# A nanobody against a Xanthomonadales carrier domain-containing protein

The target was a carrier domain-containing protein from Xanthomonadales.

Target sequence: MPPRLSTLHKNWIACMESMEHRVREFISTTFPVDAGEELATHQNLLDAGVVDSIGVLTIVTWIEETFEVTVDDEDVLPENLGSIAGIMAYVERKQQEAGHAC

Starting nanobody: EVQLLESGGGEVQPGGSLRLSCAASGFTLSRGPMSWYRQAPGKQREWVSTIYPNGSTDYAESVKGRFTISRDNAKNTLYLQMSSLRAEDTAVYYCAAYFLYLEDGSSRMYWGQGTLVTVKP

Structure prediction before any mutation:
């Protein structure tokens, strides 16, 4: 257990929460999400019917523009981009490679 | 599966130095915060140092200026360089990884088995 919330720990948490909020907001405003429905972070967006295969390309474009990273063609897979959690993990990895991780 | 394996512990004289290593497998070490903790006999486990994905570092007051946390991403290995060691630093040292947003939306700490550092008077 972390012994206390240091400034650095709080900053890292805030950065990750900001990323989660941005991804969730993008999905909710761009795709048909039922009114009042909360998307679970690990929910498969394709299986839920929220995102179709063309929608995945929209997500890729948004990721590249928003987080200033390059999404490789080989990475366009459900395990990477098919849930809020997957998108966050992918972005974190690409940001680490680009030198501006949280 | 996530595994953390510490090494580099041993016996050292006061004022001496040691470097601890923690080999990580099953995940990319730089993905989240990595920490060192220690537990002296009869005492609670206490936080020592953390390195964050962006490279920022933080230290417990009792070790500031004497310990340096670092990582080698190519080797997926965390280090703790300990200098100016004191009898009070005698403890089992643990490597720890903090994961946020697991599949169930929770967070979790993963721990190694520990490596013993003994500072003899």
């Amino acid at each position: 257990m972390p012994p206390r919330l240091s400034t650095l720990h709080k900053n890292w948490i805030a950065c990750m929460e900001s990323m989660e909020h941005r991804v969730r907001e993008f999905i909710s405003t761009t795709f048909p999400v039922d009114a009042g429905e909360e998307l679970a972070t690990h929910q498969n967006l394709l299986d839920a019917g929220v995102v179709d295969s063309i929608g995945v390309l929209t997500i890729v474009t948004w990721i590249e523009e928003t987080f200033e990273v390059t999404v490789d063609d080989e990475d366009v897979l459900p395990e990477n981009l098919g849930s809020i959690a997957g998108i966050m993990a992918y972005v974190e990895r690409k940001q680490q490679e680009a030198g501006h991780a949280c | 599966e996530v595994q953390l394996l510490e090494s580099g512990g041993g016996e050292v004289q006061p004022g001496g130095s040691l470097r601890l290593s923690c080999a990580a497998s099953g995940f990319t070490l730089s993905r989240g915060p990595m920490s060192w903790y220690r537990q002296a006999p009869g005492k609670q486990r206490e936080w020592v140092s953390t390195i964050y994905p962006n490279g920022s570092t933080d230290y417990a007051e009792s070790v500031k200026g004497r310990f340096t946390i670092s990582r080698d991403n190519a080797k997926n290995t965390l280090y703790l360089q300990m200098s100016s060691l004191r009898a009070e630093d005698t403890a089992v040292y643990y490597c720890a990884a903090y994961f946020l947003y697991l599949e169930d939306g929770s967070s979790r700490m993963y721990w190694g088995q520990g490596t013993l550092v003994t500072v003899k008077p």

All structures and effects described here were computed predictions, and none was confirmed by experiment.

## The CDR loops around target Trp12

The first step, L100F+E103K, was predicted to be harmful. In the starting nanobody's CDR3, Leu100 lay against the target's Trp12, Ile13 and Met16, while the backbone of Glu103 hydrogen-bonded to target His42. The variant could not be placed reliably on the target. A rigid ring may have fitted the hydrophobic patch poorly, but the charge reversal could equally have been responsible. The starting design remained the parent sequence, the best so far and the basis for the next step.

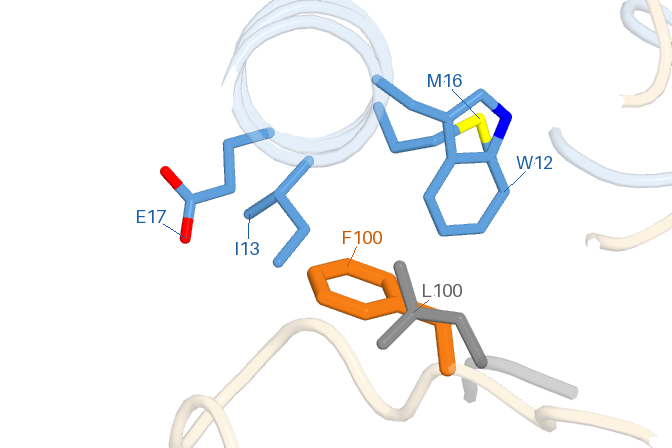
L100F is shown beside target Trp12, Ile13, Met16 and Glu17, with the old side chain gray, the new one orange and target residues blue. Each close-up shows one of several predicted models, with close polar atoms joined by dashes; a bond that most other predictions lack is treated as absent in the text.

P53I+T57E+Y101K was also predicted to be harmful. Binder Pro53 had rested on target Trp12, Thr57 had grazed target Leu8, and Tyr101 had lain against target Glu20 and Met88. Lysine could in principle pair with Glu20, but it lacks tyrosine's broad packing face. No dependable binding mode emerged, and the three effects could not be separated.

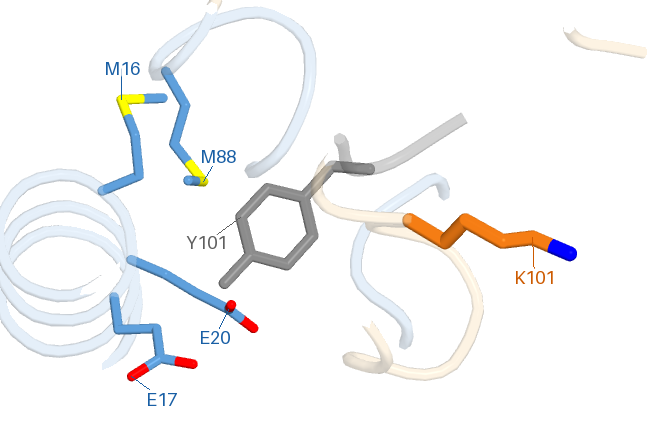
Y101K is shown with target Met16, Glu17, Glu20 and Met88.

On its own, P53Y was predicted to be harmful. The compact proline had met target Trp12, whereas the tyrosine variant had no clear placement. This CDR2 site may have needed proline's small size or its restraint on the backbone.

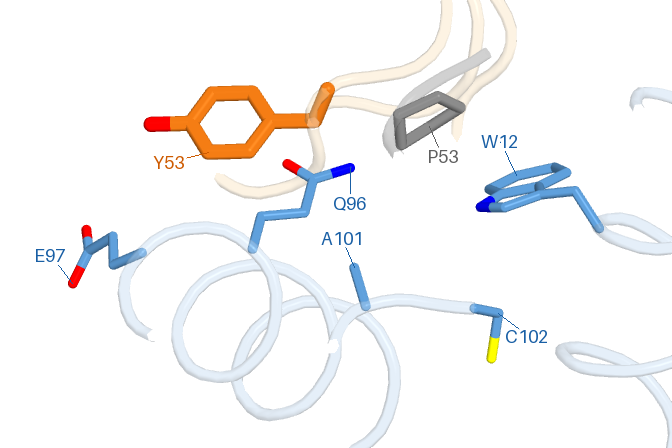
P53Y appears among target Trp12, Gln96, Glu97, Ala101 and Cys102.

The prediction for R31K was harmful too. Arg31 in CDR1 had only brushed target Glu92, and lysine kept the positive charge, yet the modelled complex became uncertain. The contacts did not explain this result.

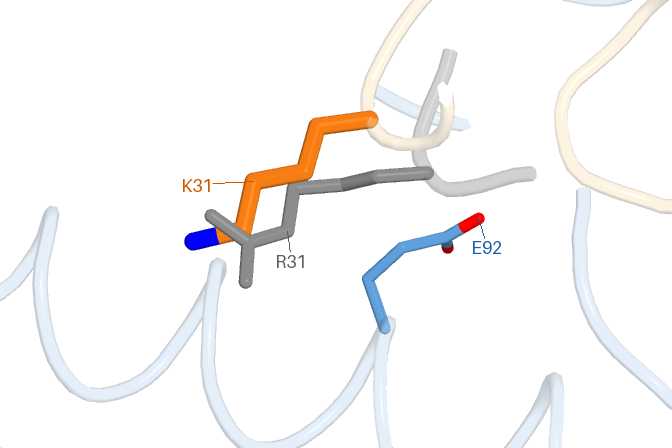
R31K is drawn with target Glu92.

P33Y+E103Y was predicted to do harm. Binder Pro33 had sat against target Trp12, and Glu103 had made its backbone bond to target His42. The variant found no convincing orientation, perhaps because a bulky ring at position 33 crowded the tryptophan, although neither replacement was isolated.

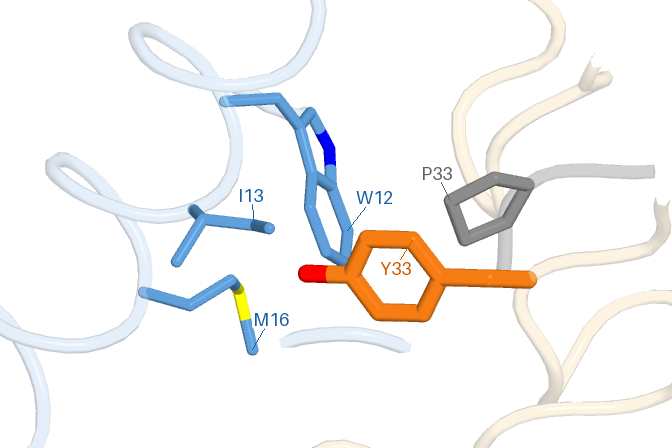
P33Y is shown near target Trp12, Ile13 and Met16.

R31A+P53M likewise came out as harmful in prediction. It removed the arginine that skimmed target Glu92 and put a flexible chain in place of the proline on target Trp12, leaving the binding mode unresolved. Isoleucine, tyrosine and methionine at position 53 had all appeared in poorer variants, suggesting that hydrophobicity alone did not substitute for proline.

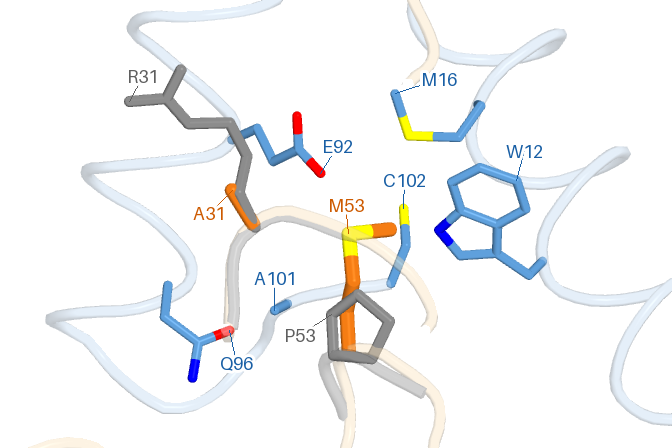
P53M and R31A are overlaid on the earlier pose, near target Trp12, Met16, Glu92 and Gln96.

## The flanks at target Leu8, Cys102 and His42

The step S56L+D58R+M109F was predicted to be harmful. Binder Ser56 and Asp58 had both touched target Leu8, and Met109 had leaned on target Met1. All three side chains grew and one reversed its charge, but without a trustworthy structure the cause remained open.

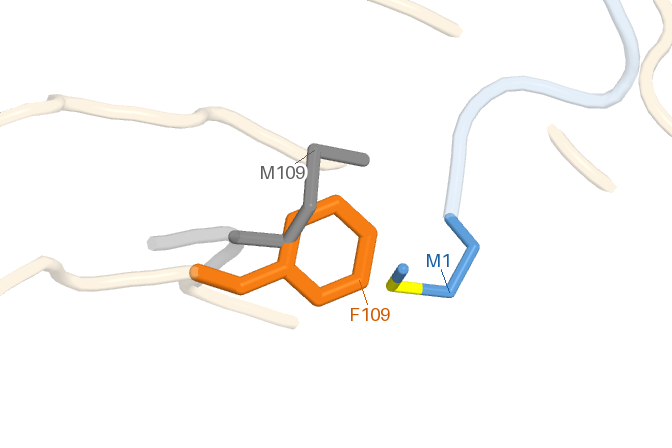
M109F is overlaid on the earlier pose beside target Met1.

R31H+S56I was predicted to be helpful, and the variant became the parent sequence. His31 settled against target Arg93, where arginine had merely grazed Glu92. Ile56, although more hydrophobic than serine, made less contact with target Leu8. In CDR3, the backbones of Tyr101 and Leu102 took over from Glu103 in hydrogen bonding to target His42, and Tyr98 reached target Ile13. Framework Trp47 lost target Pro3. The benefit may have come from this wider readjustment and could not be assigned to either replacement.

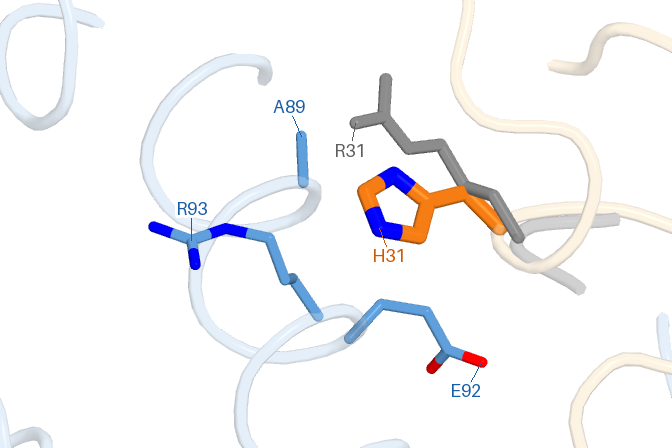
R31H is shown with target Ala89, Glu92 and Arg93.

Against this parent sequence, G32I+N54F was predicted to be very harmful. Binder Gly32 had lain just within reach of target Trp12, and Asn54 had touched target Cys102. The variant had no reliable placement. Glycine permits tight spacing and backbone angles that isoleucine resists, so added bulk there, or at position 54, plausibly disturbed the fit.

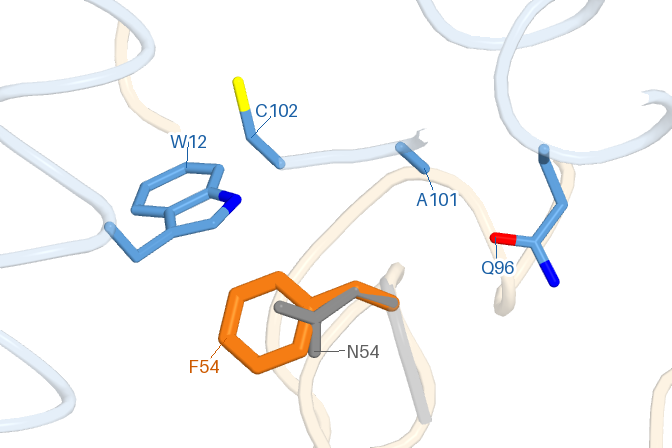
N54F is overlaid on the earlier pose among target Trp12, Gln96, Ala101 and Cys102.

E103V alone was predicted to be helpful and was carried forward. Glu103 had rested on target His42, whereas valine met target Glu38 as the nanobody shifted. Binder His31 gained target Ala85 and Gly86, and Tyr37 bonded to the backbone of target Arg4. The CDR3 backbone bonds to His42 were lost, as was Tyr101's contact with target Met88. Removing a negative charge may have eased the approach to Glu38 in this orientation.

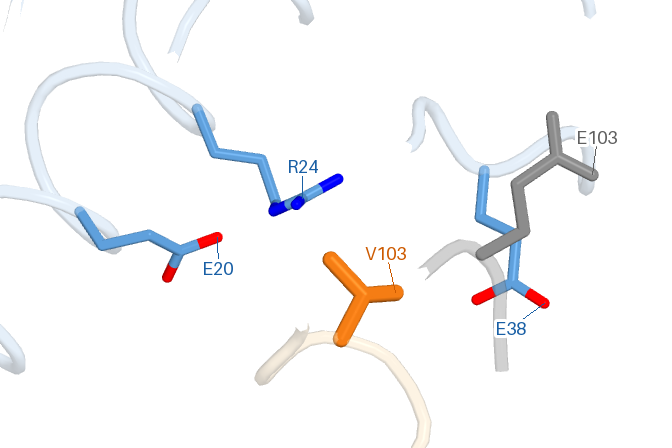
E103V is shown in superposition with target Glu20, Arg24 and Glu38.

## CDR1 and CDR2 along the target helices

Y52M+Y98L was predicted to be harmful. Binder Tyr52 had covered target Leu8, His9 and Trp12 and bonded to the His9 backbone; methionine kept only Leu8 and Trp12. Leu98 retained the partners of Tyr98, target His9, Trp12 and Ile13. The nanobody moved, drawing His31 off target Ala85 and Gly86. New hydrogen bonds, including one from binder Ser35 to target His9, apparently did not make up for the lost contacts and aromatic surface.

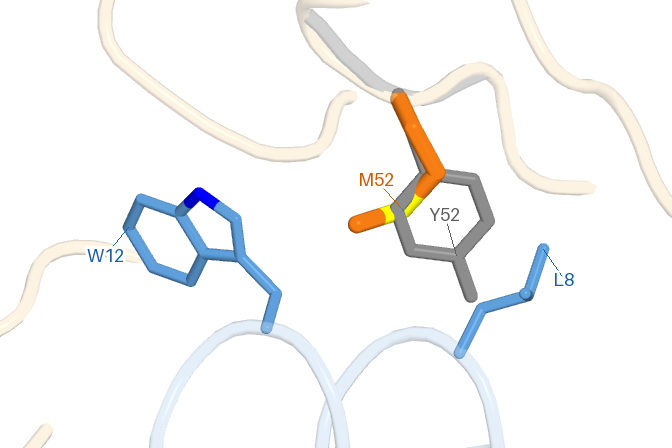
Y52M is shown in superposition against target Leu8 and Trp12.

For H31Y+N54V, the predicted effect was severely harmful. Tyr31 kept histidine's contacts with target Ala85 and Gly86, while Val54 kept asparagine's with target Glu92 and Gln96 and added Arg93. These contacts did not account for the loss, though a nonpolar valine may have been ill suited to such polar neighbours.

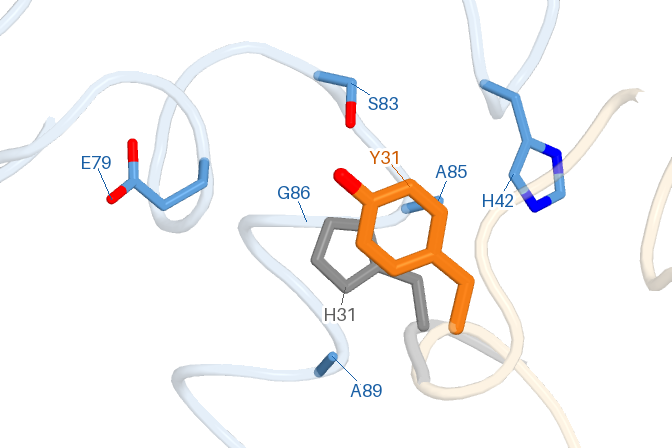
H31Y appears with target residues including Ser83, Ala85, Gly86 and Ala89.

Y52I+I56E+V103E was predicted to be helpful and supplied the next parent sequence. Ile52 held target Leu8 and Trp12 while giving up tyrosine's contacts with His9. Glu56 lay more fully against Leu8 than isoleucine had, perhaps through its methylene groups, and the restored Glu103 returned to target His42.

The nanobody shifted again: Trp47 met target Arg4, Asp58 met target Ser6, and Tyr101 regained its backbone bond to His42, while His31 left target Ala85 and Gly86. No single replacement could be credited, but neither Tyr52 nor Val103 was essential in this setting.

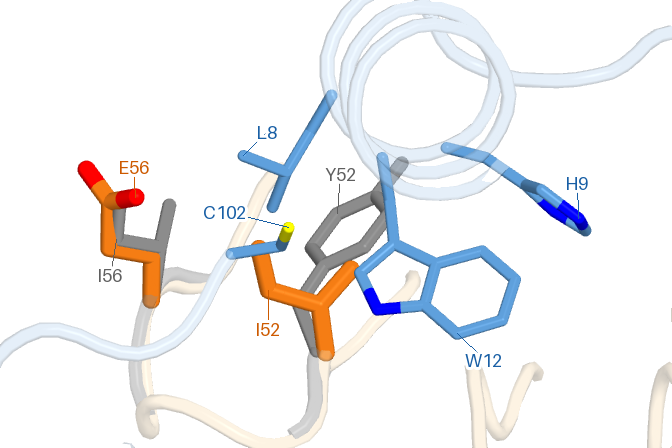
Y52I and I56E are shown in superposition with target Leu8, His9, Trp12 and Cys102.

## The target stretch from Ser6 to Trp12

P33N+T57V was predicted to be strongly harmful. Binder Pro33 had nestled against target His9 and Trp12, whereas Thr57 had scarcely reached target Leu8. The variant lacked a credible binding mode. Exchanging the rigid, nonpolar proline for an amide seemed the likelier cause, though it was not tested alone.

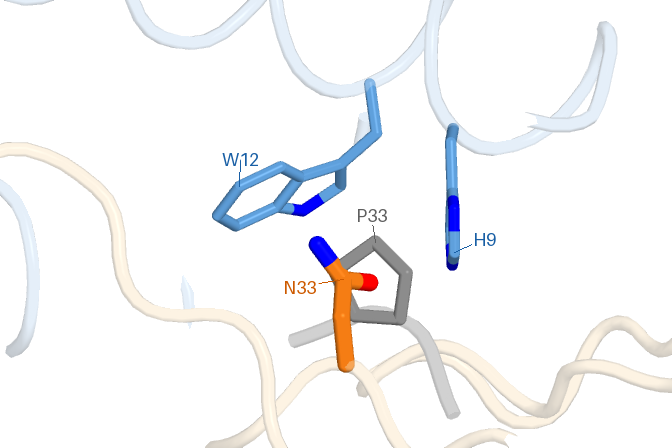
P33N is drawn beside target His9 and Trp12.

A large harmful effect was also predicted for I52L+D58E+Y101L. Leu52 kept target Leu8 and Trp12, and Glu58 added hydrogen bonds to target Ser6 and the backbone of Thr7 and Leu8. Leu101, however, made no lasting contact, whereas tyrosine had touched target Glu20, Thr41 and Met88 and bonded through its backbone to His42. Loss of that anchor was the most plausible explanation.

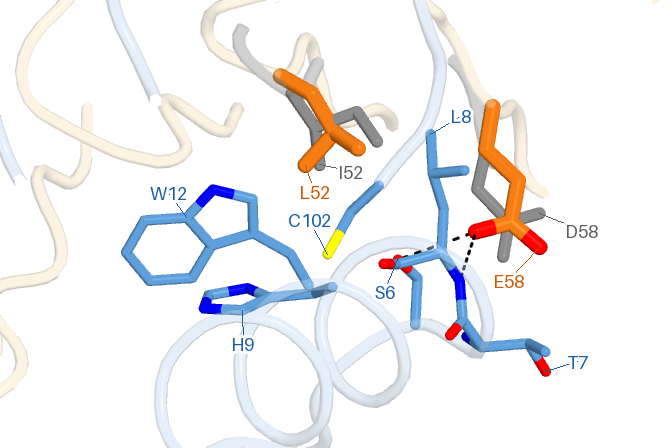
D58E and I52L are shown with target Ser6, Thr7, Leu8, His9 and Trp12.

I52V+P53D+M109Y was predicted to be very harmful as well. The shorter Val52 kept target Leu8 but lost Trp12. Asp53 retained proline's contact with Trp12 and formed hydrogen bonds to it and to target Gln96, but brought a negative charge close to target Glu92. Tyr109 bonded to target His9, which methionine had only skimmed. Charge repulsion and reduced hydrophobic cover probably outweighed the new bonds.

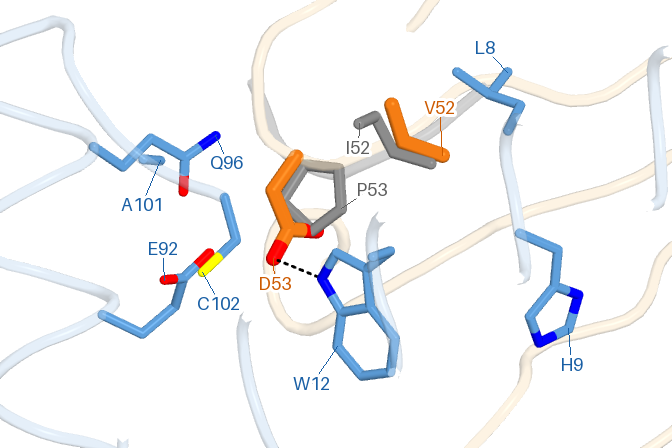
P53D and I52V appear with target residues including Leu8, Trp12, Glu92 and Gln96.

By itself, D58E was predicted to be harmless, with no clear gain, so the parent sequence was kept. Aspartate had simply touched target Ser6 and Leu8, while the longer glutamate again bonded to Ser6 and the backbone of Thr7 and Leu8. Binder Trp47 lost target Arg4. The new bonds may have done little more than replace bonds to water. This result pointed to I52L, Y101L or both as the source of harm in the earlier triple replacement.

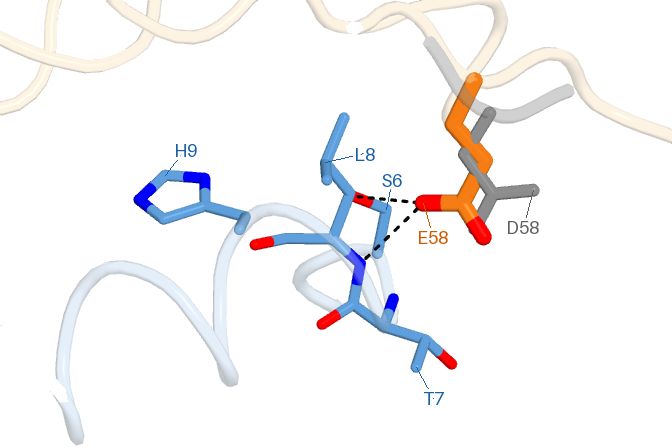
D58E is shown alongside target Ser6, Thr7, Leu8 and His9.

P33L was predicted to be highly harmful. Proline had fitted against target His9 and Trp12, and with leucine the nanobody could no longer be positioned with confidence. Together with the tyrosine and asparagine variants, this suggested a need for proline's compact shape or backbone constraint.

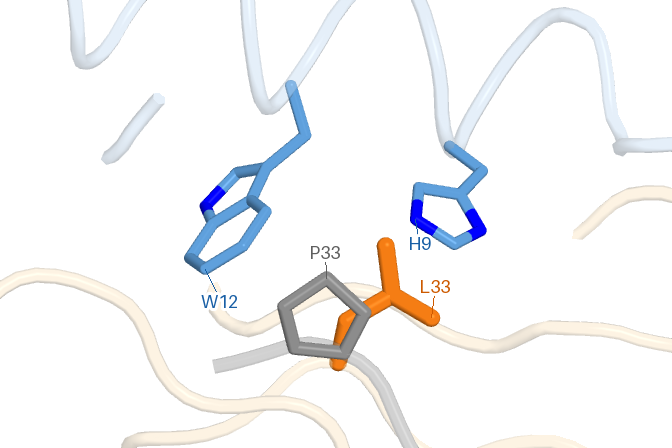
P33L is drawn with target His9 and Trp12.

## The interface as a whole

The best design came from the Y52I+I56E+V103E step. It differed from the start by R31H+Y52I+S56E, and its confidently modelled interface was predicted to be far better.

Final nanobody: EVQLLESGGGEVQPGGSLRLSCAASGFTLSHGPMSWYRQAPGKQREWVSTIIPNGETDYAESVKGRFTISRDNAKNTLYLQMSSLRAEDTAVYYCAAYFLYLEDGSSRMYWGQGTLVTVKP

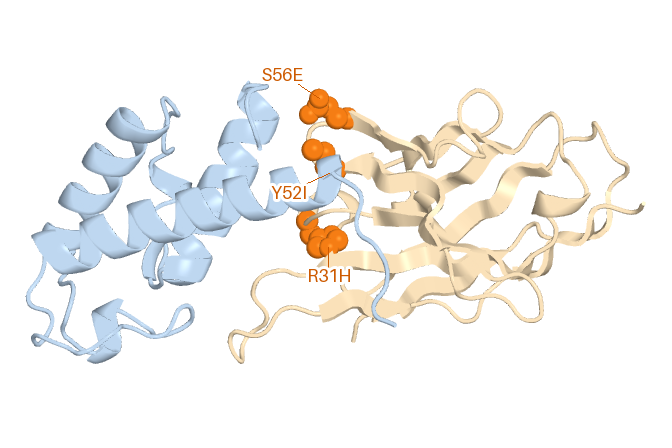
The whole final complex is shown with the target pale blue, the binder pale orange and side chains that differ from the start as orange spheres.

The predictions favored a close, largely nonpolar fit around the target helix bearing Leu8, His9, Trp12, Ile13 and Met16. The binder supplied it with prolines at 33 and 53, a branched isoleucine at 52, an aromatic Tyr98 and an aliphatic Leu100. Beside this core, they favored tyrosine at 101 against target Glu20, Thr41 and Met88, with the CDR3 backbone bonded to target His42. At the edges, the preferred binder carried polar His31, Asn54, Glu56 and Glu103, and either acidic residue served at 58. Many of these preferences rested on combined replacements, and valine also suited position 103 in another orientation.

The predictions argued most directly against replacing either proline. Less directly, they disfavored bulk at binder position 32, hydrophobic residues at 54, loss of the ring at 101 and a negative charge near target Glu92. Extra hydrogen bonds alone were no assurance of better predicted binding.